Engineer: A proline, the second of an adjacent pair, marks a loop at the site on our target, antibiotic biosynthesis monooxygenase from Mycolicibacterium bacteremicum.

Target: MSVTVLLELRFQPDAVDRAREVMGRALTDTRAFAGNVVTDVLIDEDDETHWIIYEVWESVDHDEAYRAFRAGEGKLTDLPPLLAAPPNKTRYTTSDV

Starting nanobody: QVQLQESGGGLVQPGGSLRLSCTASESIFSLNYMGWYRQISGKERELVARIWSFAGFLDYSDSVKGRFTITRDNTKNTVYLQMNSLKRGDTAVYYCNAQRKRGGSNEEIWGQGTQVTVSS

Predicted starting complex, target first:
Amino acid sequence: MSVTVLLELRFQPDAVDRAREVMGRALTDTRAFAGNVVTDVLIDEDDETHWIIYEVWESVDHDEAYRAFRAGEGKLTDLPPLLAAPPNKTRYTTSDV
Amino acid sequence: QVQLQESGGGLVQPGGSLRLSCTASESIFSLNYMGWYRQISGKERELVARIWSFAGFLDYSDSVKGRFTITRDNTKNTVYLQMNSLKRGDTAVYYCNAQRKRGGSNEEIWGQGTQVTVSS
Repeated sequence: MSVTVLLELRFQPDAVDRAREVMGRALTDTRAFAGNVVTDVLIDEDDETHWIIYEVWESVDHDEAYRAFRAGEGKLTDLPPLLAAPPNKTRYTTSDV
Repeated sequence: QVQLQESGGGLVQPGGSLRLSCTASESIFSLNYMGWYRQISGKERELVARIWSFAGFLDYSDSVKGRFTITRDNTKNTVYLQMNSLKRGDTAVYYCNAQRKRGGSNEEIWGQGTQVTVSS
């Protein structure tokens, strides 16, 4: 069953341009990763440093495999220096309401 | 419900080492962070160390920096606290802690605690 993930990122005020570059490359890999259905970047209208990465995965297992990849072989060493706070991840199921 | 199981406490001499472990009943990637708080007798519970599930962020209290190291094993959903150069002031009950979002709010999850006693 597909799952939706919201990954909340908060960038340092002076890091937004660099964040676009780093995330642009990173999310190319994300969109190509097994089980990724869609990945969109949502930027807060009132705060360009506040992003939500909207992701849909084919299953919980696909989401988990992607996170394990980013924790190891696919680690993004350029991303943490740009963040003002640790990322926050929430996973949802989809409803037909 | 997420459950946390701690182990590794005990009695150690000043200057000694202990390693605490805590295993979550769910994938570490379903949590925002795992870590350790401690309660020194007569004081409020305080953060010791925390490892965030994403982006490699770590938090340490100033009192343990350079002496304690938090690590994780993602395949076992387990975090470890390596405690070196222990001092009498490190004597406390150490609680494993985790956080996740539930229903739009943050849920804090706590273990039962394990006693660490630094004494000669």

How does it sit?

Analyst: That proline is P87. The binder's CDR2 covers the P86–P87 loop, CDR1 meets the helix running through E64 and A71, and CDR1 and CDR3 touch the N88–Y92 strand. Numbering is sequential, without an antibody scheme. All structures and binding changes here are computed, not measured. Each design is compared with the incumbent, the best so far.

Engineer: With S to I at position 53 and A to F at position 55, is binding stronger or weaker?

Analyst: Stronger, as predicted, and this becomes the incumbent. A55 touched only target P87, while F55 also reaches L7 and L79, plausibly filling a hydrophobic patch. I53 makes no steady contact. Binder K101 and G103 gain backbone hydrogen bonds with target R91, though S27 and N32 each lose a hydrogen bond. The replacements come together, so neither gets sole credit.

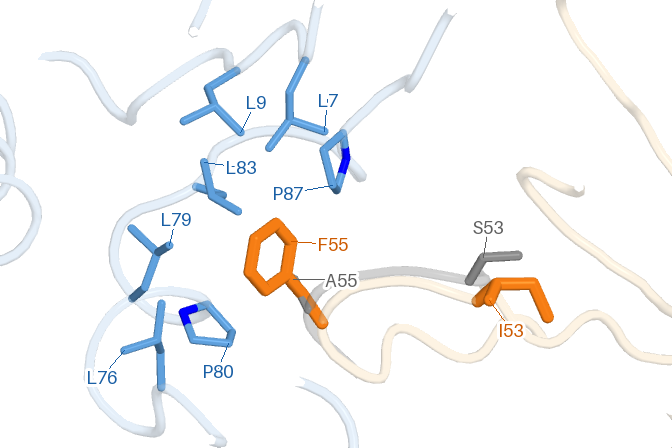
Positions 53 and 55 near target L7, L79 and P87, showing S to I and A to F, with old side chains gray, new ones orange and target residues blue. In every panel, a dashed line is a polar contact in that particular model; the text counts only contacts that most of the models share.

Engineer: Any benefit from G to F at position 103?

Analyst: None; it's a large predicted liability. Glycine's backbone bonds to target R91 and Y92, and with phenylalanine no reliable pose emerges. A side chain may obstruct that close approach.

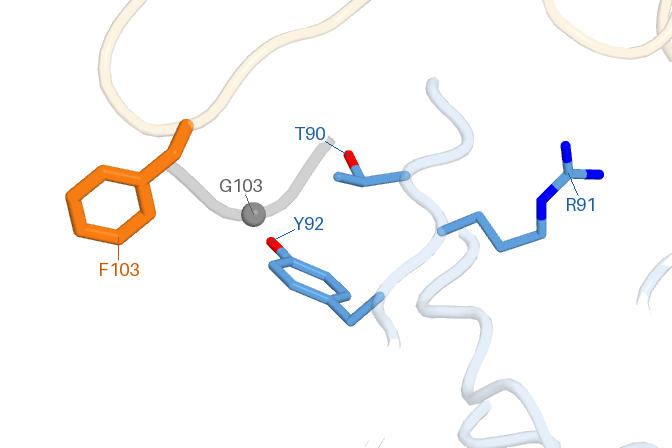
G to F at position 103, beside target T90, R91 and Y92.

Engineer: Which way does binding move with S to H at position 30 and N to D at position 32?

Analyst: Sharply downward in the prediction, with no settled pose. S30 only grazes target E64 and R91. N32 hydrogen-bonds to target K89's backbone, and aspartate lacks its amide donor, but either replacement could be responsible.

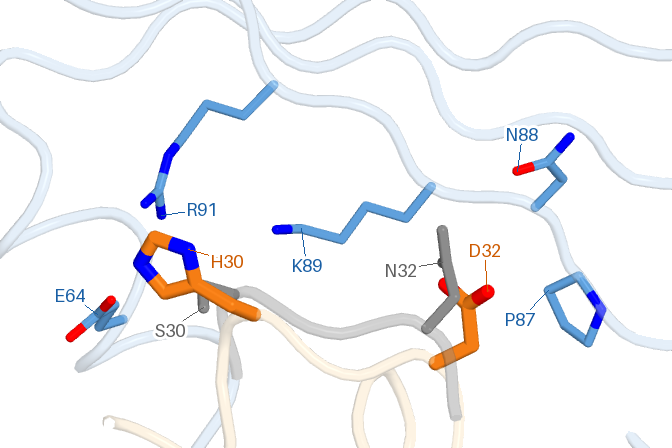
S to H at position 30 and N to D at position 32, near target E64, N88 and K89.

Engineer: How would you classify F to L at position 29 with Q to Y at position 99?

Analyst: Strongly affinity-reducing, by prediction, and the placement is uncertain. F29 lies against target E64, R67, A68 and A71, which leucine may cover less well. Q99 only brushes target N88, but its replacement could matter too.

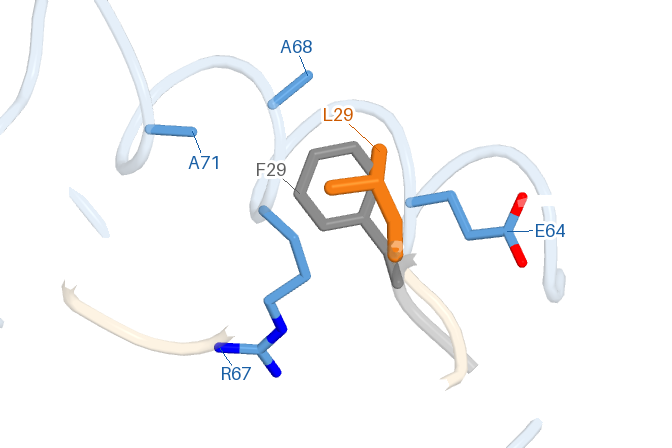
F to L at position 29, by target E64, R67, A68 and A71.

Engineer: Does F to W at position 57 improve binding?

Analyst: No, predicted binding is far worse, without a trustworthy pose. F57 rests on target P80, L83, P86 and P87. Prolines suit aromatic faces, but the double ring may be too large.

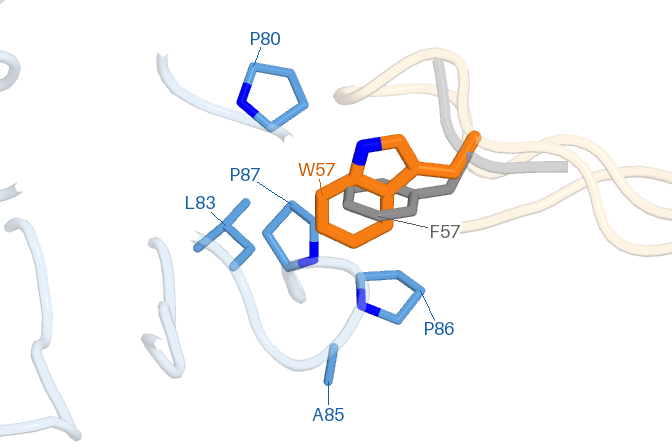
F to W at position 57, laid onto the incumbent's pose by target P80, L83 and P87.

Engineer: Would I regret ordering G to R at position 103?

Analyst: Probably; modelled binding falls steeply and no pose is convincing. Arginine may crowd glycine's backbone contacts while bringing positive charge near target R91.

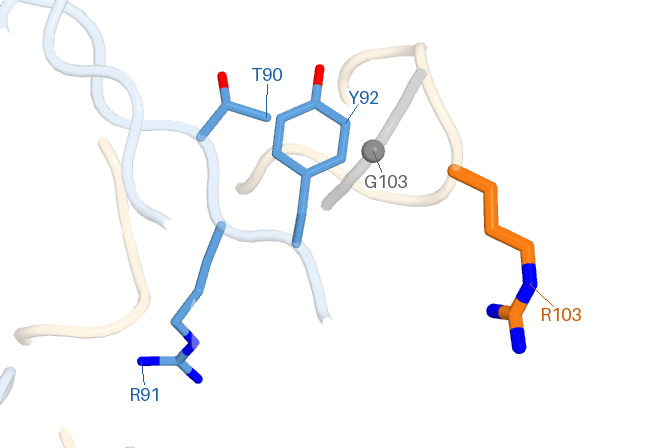
G to R at position 103, overlaid on the incumbent's pose by target R91 and Y92.

Engineer: Stronger or weaker with W to K at position 52 and K to H at position 101?

Analyst: Much weaker, as computed, with no dependable placement. W52's ring covers target P86, while K101 lies along target T90 and hydrogen-bonds to N88 and R91. Both contact points change, so the blame can't be divided.

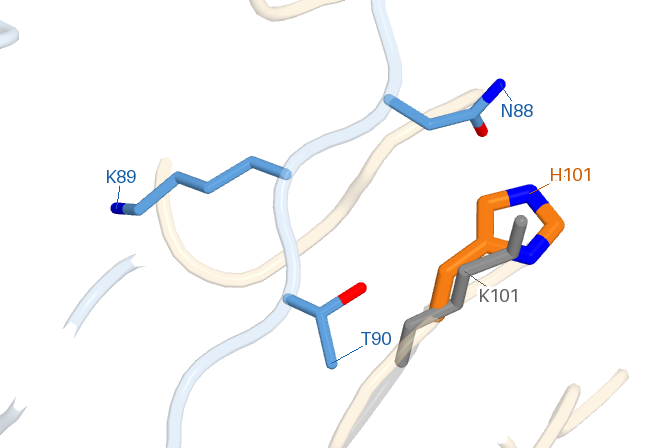
K to H at position 101, laid onto the incumbent's pose by target N88, K89 and T90.

Engineer: Any gain from W to Y at position 52?

Analyst: None; the predicted loss is large. Tyrosine still touches target P86, but binder F29 loses its hydrogen bond to K89, and K101 its bonds to N88 and R91. The larger ring may seat the binder against the strand.

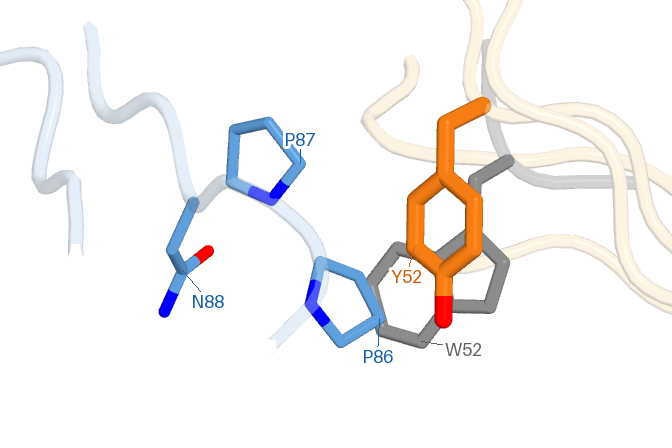
W to Y at position 52, near target P86, P87 and N88.

Engineer: Which direction for F to H at position 57?

Analyst: No real predicted change, so the incumbent stays. Histidine keeps only target P80, and the pose shifts. Binder F29 loses much of its helix contact, while N32 gains target N88 and Y33 gains P86, which may compensate.

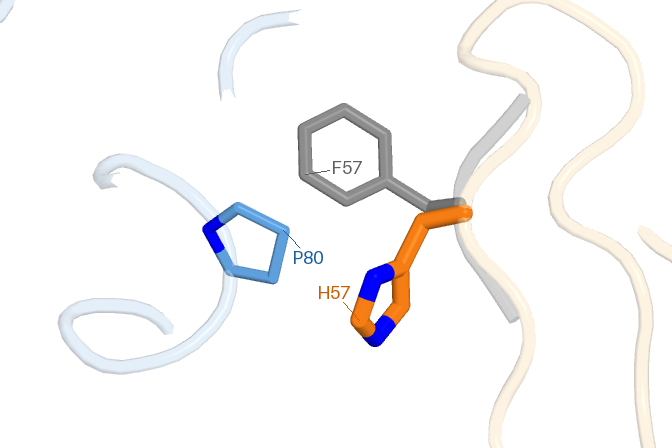
F to H at position 57 by target P80, with the old binder laid onto the new pose.

Engineer: How do you class S to Y at position 30 with F to Y at position 57?

Analyst: Heavily affinity-reducing in the model, leaving the pose unresolved. One replacement adds bulk near target E64 and R91, and the other adds a hydroxyl by the nonpolar P80 and L83. Either might interfere.

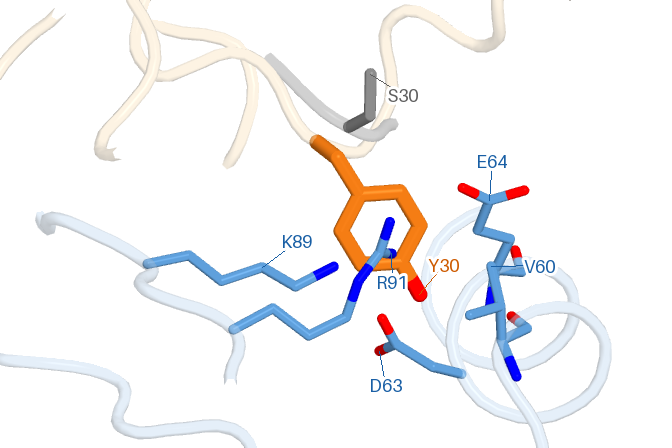
S to Y at position 30, overlaid on the incumbent's pose near target E64, K89 and R91.

Engineer: Does F to Y at position 29 help?

Analyst: No, expected binding is far worse. The ring keeps target E64, R67 and A68 but loses A71. Binder S27 gains a hydrogen bond to E64, while K101 loses its backbone bond with R91. The hydroxyl may disturb a close fit.

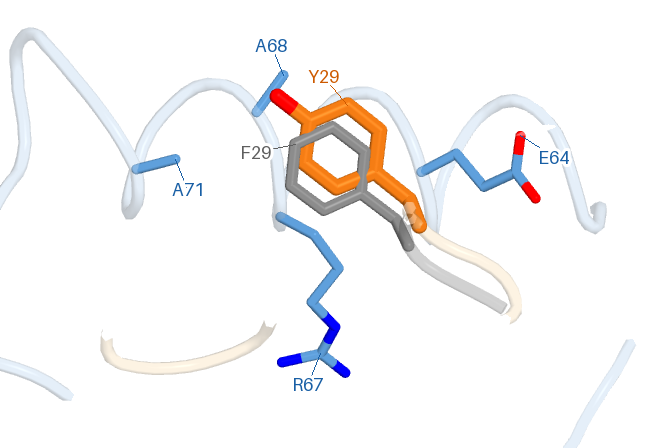
F to Y at position 29, against target E64, R67, A68 and A71.

Engineer: Would I regret F to L at position 29 with K to H at position 101?

Analyst: Probably; predicted binding drops heavily and no clear pose forms. The pair alters contacts with both the target helix and strand. Neither replacement appears alone, so their separate costs are unknown.

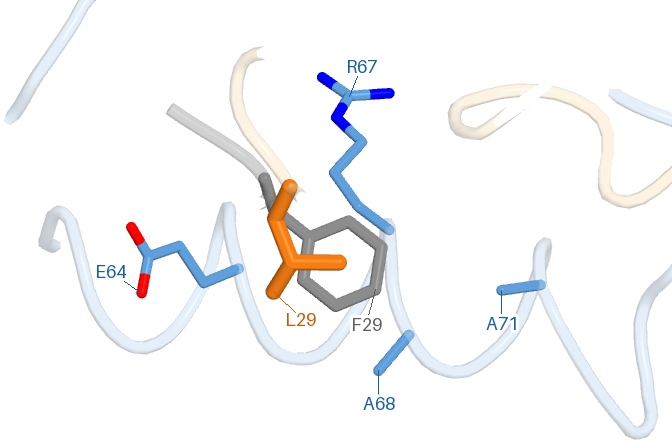
F to L at position 29, facing target E64, R67, A68 and A71.

Engineer: Is S to D at position 27 stronger or weaker?

Analyst: Far weaker, by prediction, with no reliable placement. Serine only skims target E64, and aspartate would put like charges together, so repulsion is plausible.

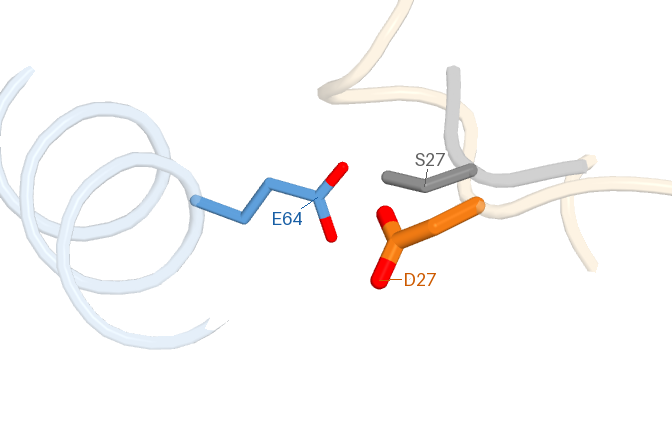
S to D at position 27, beside target E64.

Engineer: Any benefit from F to I at position 55?

Analyst: None; it's a major computed liability, with no credible pose. Isoleucine is hydrophobic too, but probably can't span target L7, L79 and P87 as the ring does.

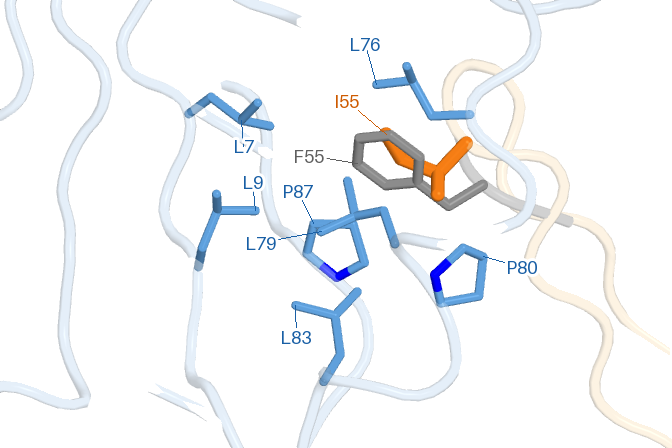
F to I at position 55, near target L7, L79 and P87.

Engineer: Up or down with G to M at position 103?

Analyst: Far down in the prediction, and the pose is undetermined. Even a flexible, uncharged side chain fares badly, suggesting that bonding to target R91 and Y92 needs glycine's small size or backbone freedom.

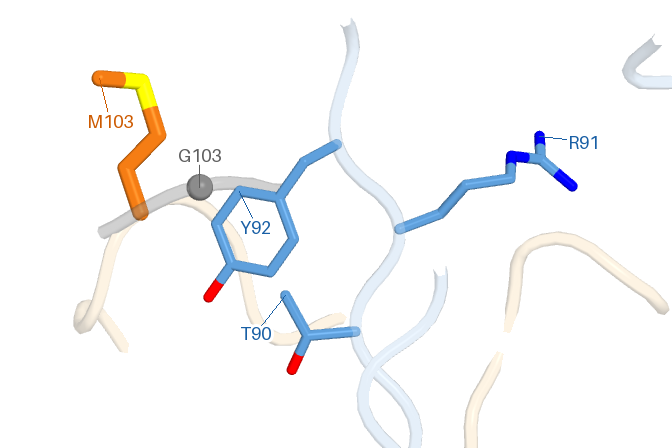
G to M at position 103, next to target T90, R91 and Y92.

Engineer: How would you classify S to N at position 27?

Analyst: Predicted to enhance affinity, making it the incumbent. Asparagine settles against target E64, which serine hardly reached, plausibly adding contact without aspartate's charge. Binder F29 gives up E64, and N32 gains contact with target N88.

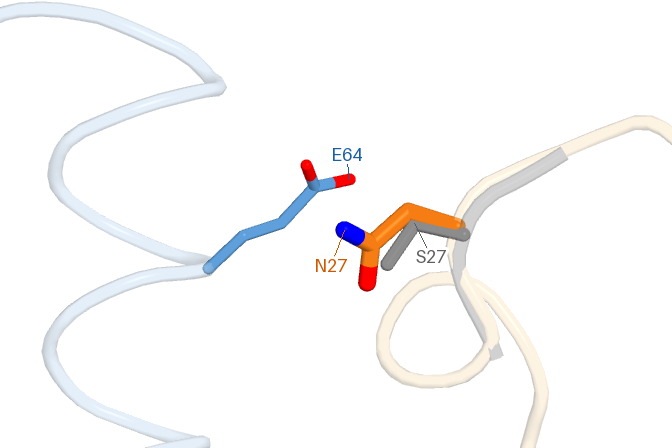
S to N at position 27, beside target E64.

Engineer: Does N to R at position 27 with K to Y at position 101 bind better?

Analyst: No, it's predicted to bind worse. R27 forms a salt bridge with target E64, but Y101 trades lysine's T90 and R91 contacts for N88. The pose shifts, and binder W52 leaves P86 while F29 loses A71 and its K89 bond. Those losses may outweigh the gains, though neither replacement is isolated.

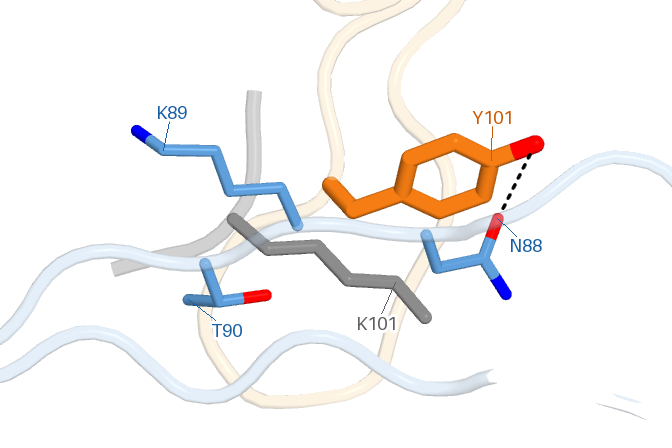
K to Y at position 101, near target N88, K89 and T90.

Engineer: Would I regret F to D at position 29?

Analyst: Probably; modelled binding collapses, with no convincing pose. A short, charged group seems a poor substitute for a ring lying on target R67, A68 and A71.

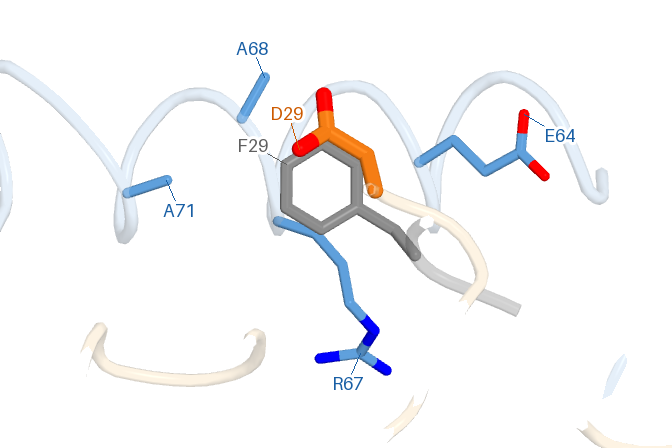
F to D at position 29, by target E64, R67, A68 and A71.

Engineer: Which design is best overall?

Analyst: The one carrying S to N at position 27, S to I at position 53 and A to F at position 55. Its predicted binding is far better than the start's, with moderate confidence in the interface.

Final sequence: QVQLQESGGGLVQPGGSLRLSCTASENIFSLNYMGWYRQISGKERELVARIWIFFGFLDYSDSVKGRFTITRDNTKNTVYLQMNSLKRGDTAVYYCNAQRKRGGSNEEIWGQGTQVTVSS

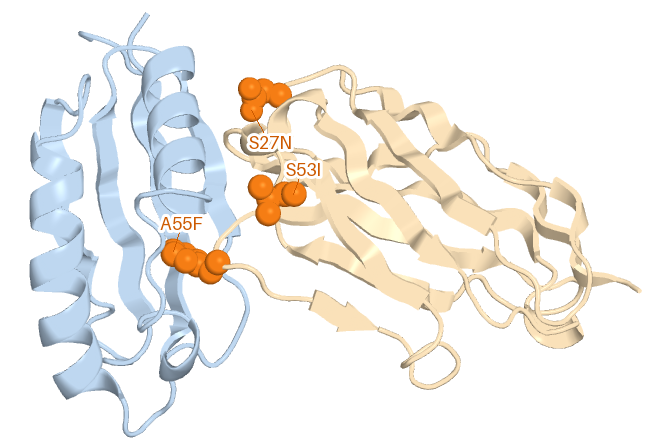
The final complex, with the target pale blue, the binder pale orange and side chains that differ from the start as orange spheres.

Engineer: What does this target want from a binder?

Analyst: The predictions favor closely fitted aromatics: binder F29 on the target helix, W52 on P86, F54 on R67 and K89, F55 across L7, L79 and P87, and F57 by P80 and L83, where histidine is also tolerated. Along the target strand, they favor keeping N32, K101 and G103, which hydrogen-bond to its backbone. Beside target E64, they prefer a neutral amide at binder position 27.

They argue against aspartate at 27 or 29, bulk at 103, isoleucine at 55, tryptophan at 57, and tyrosine at 29 or 52.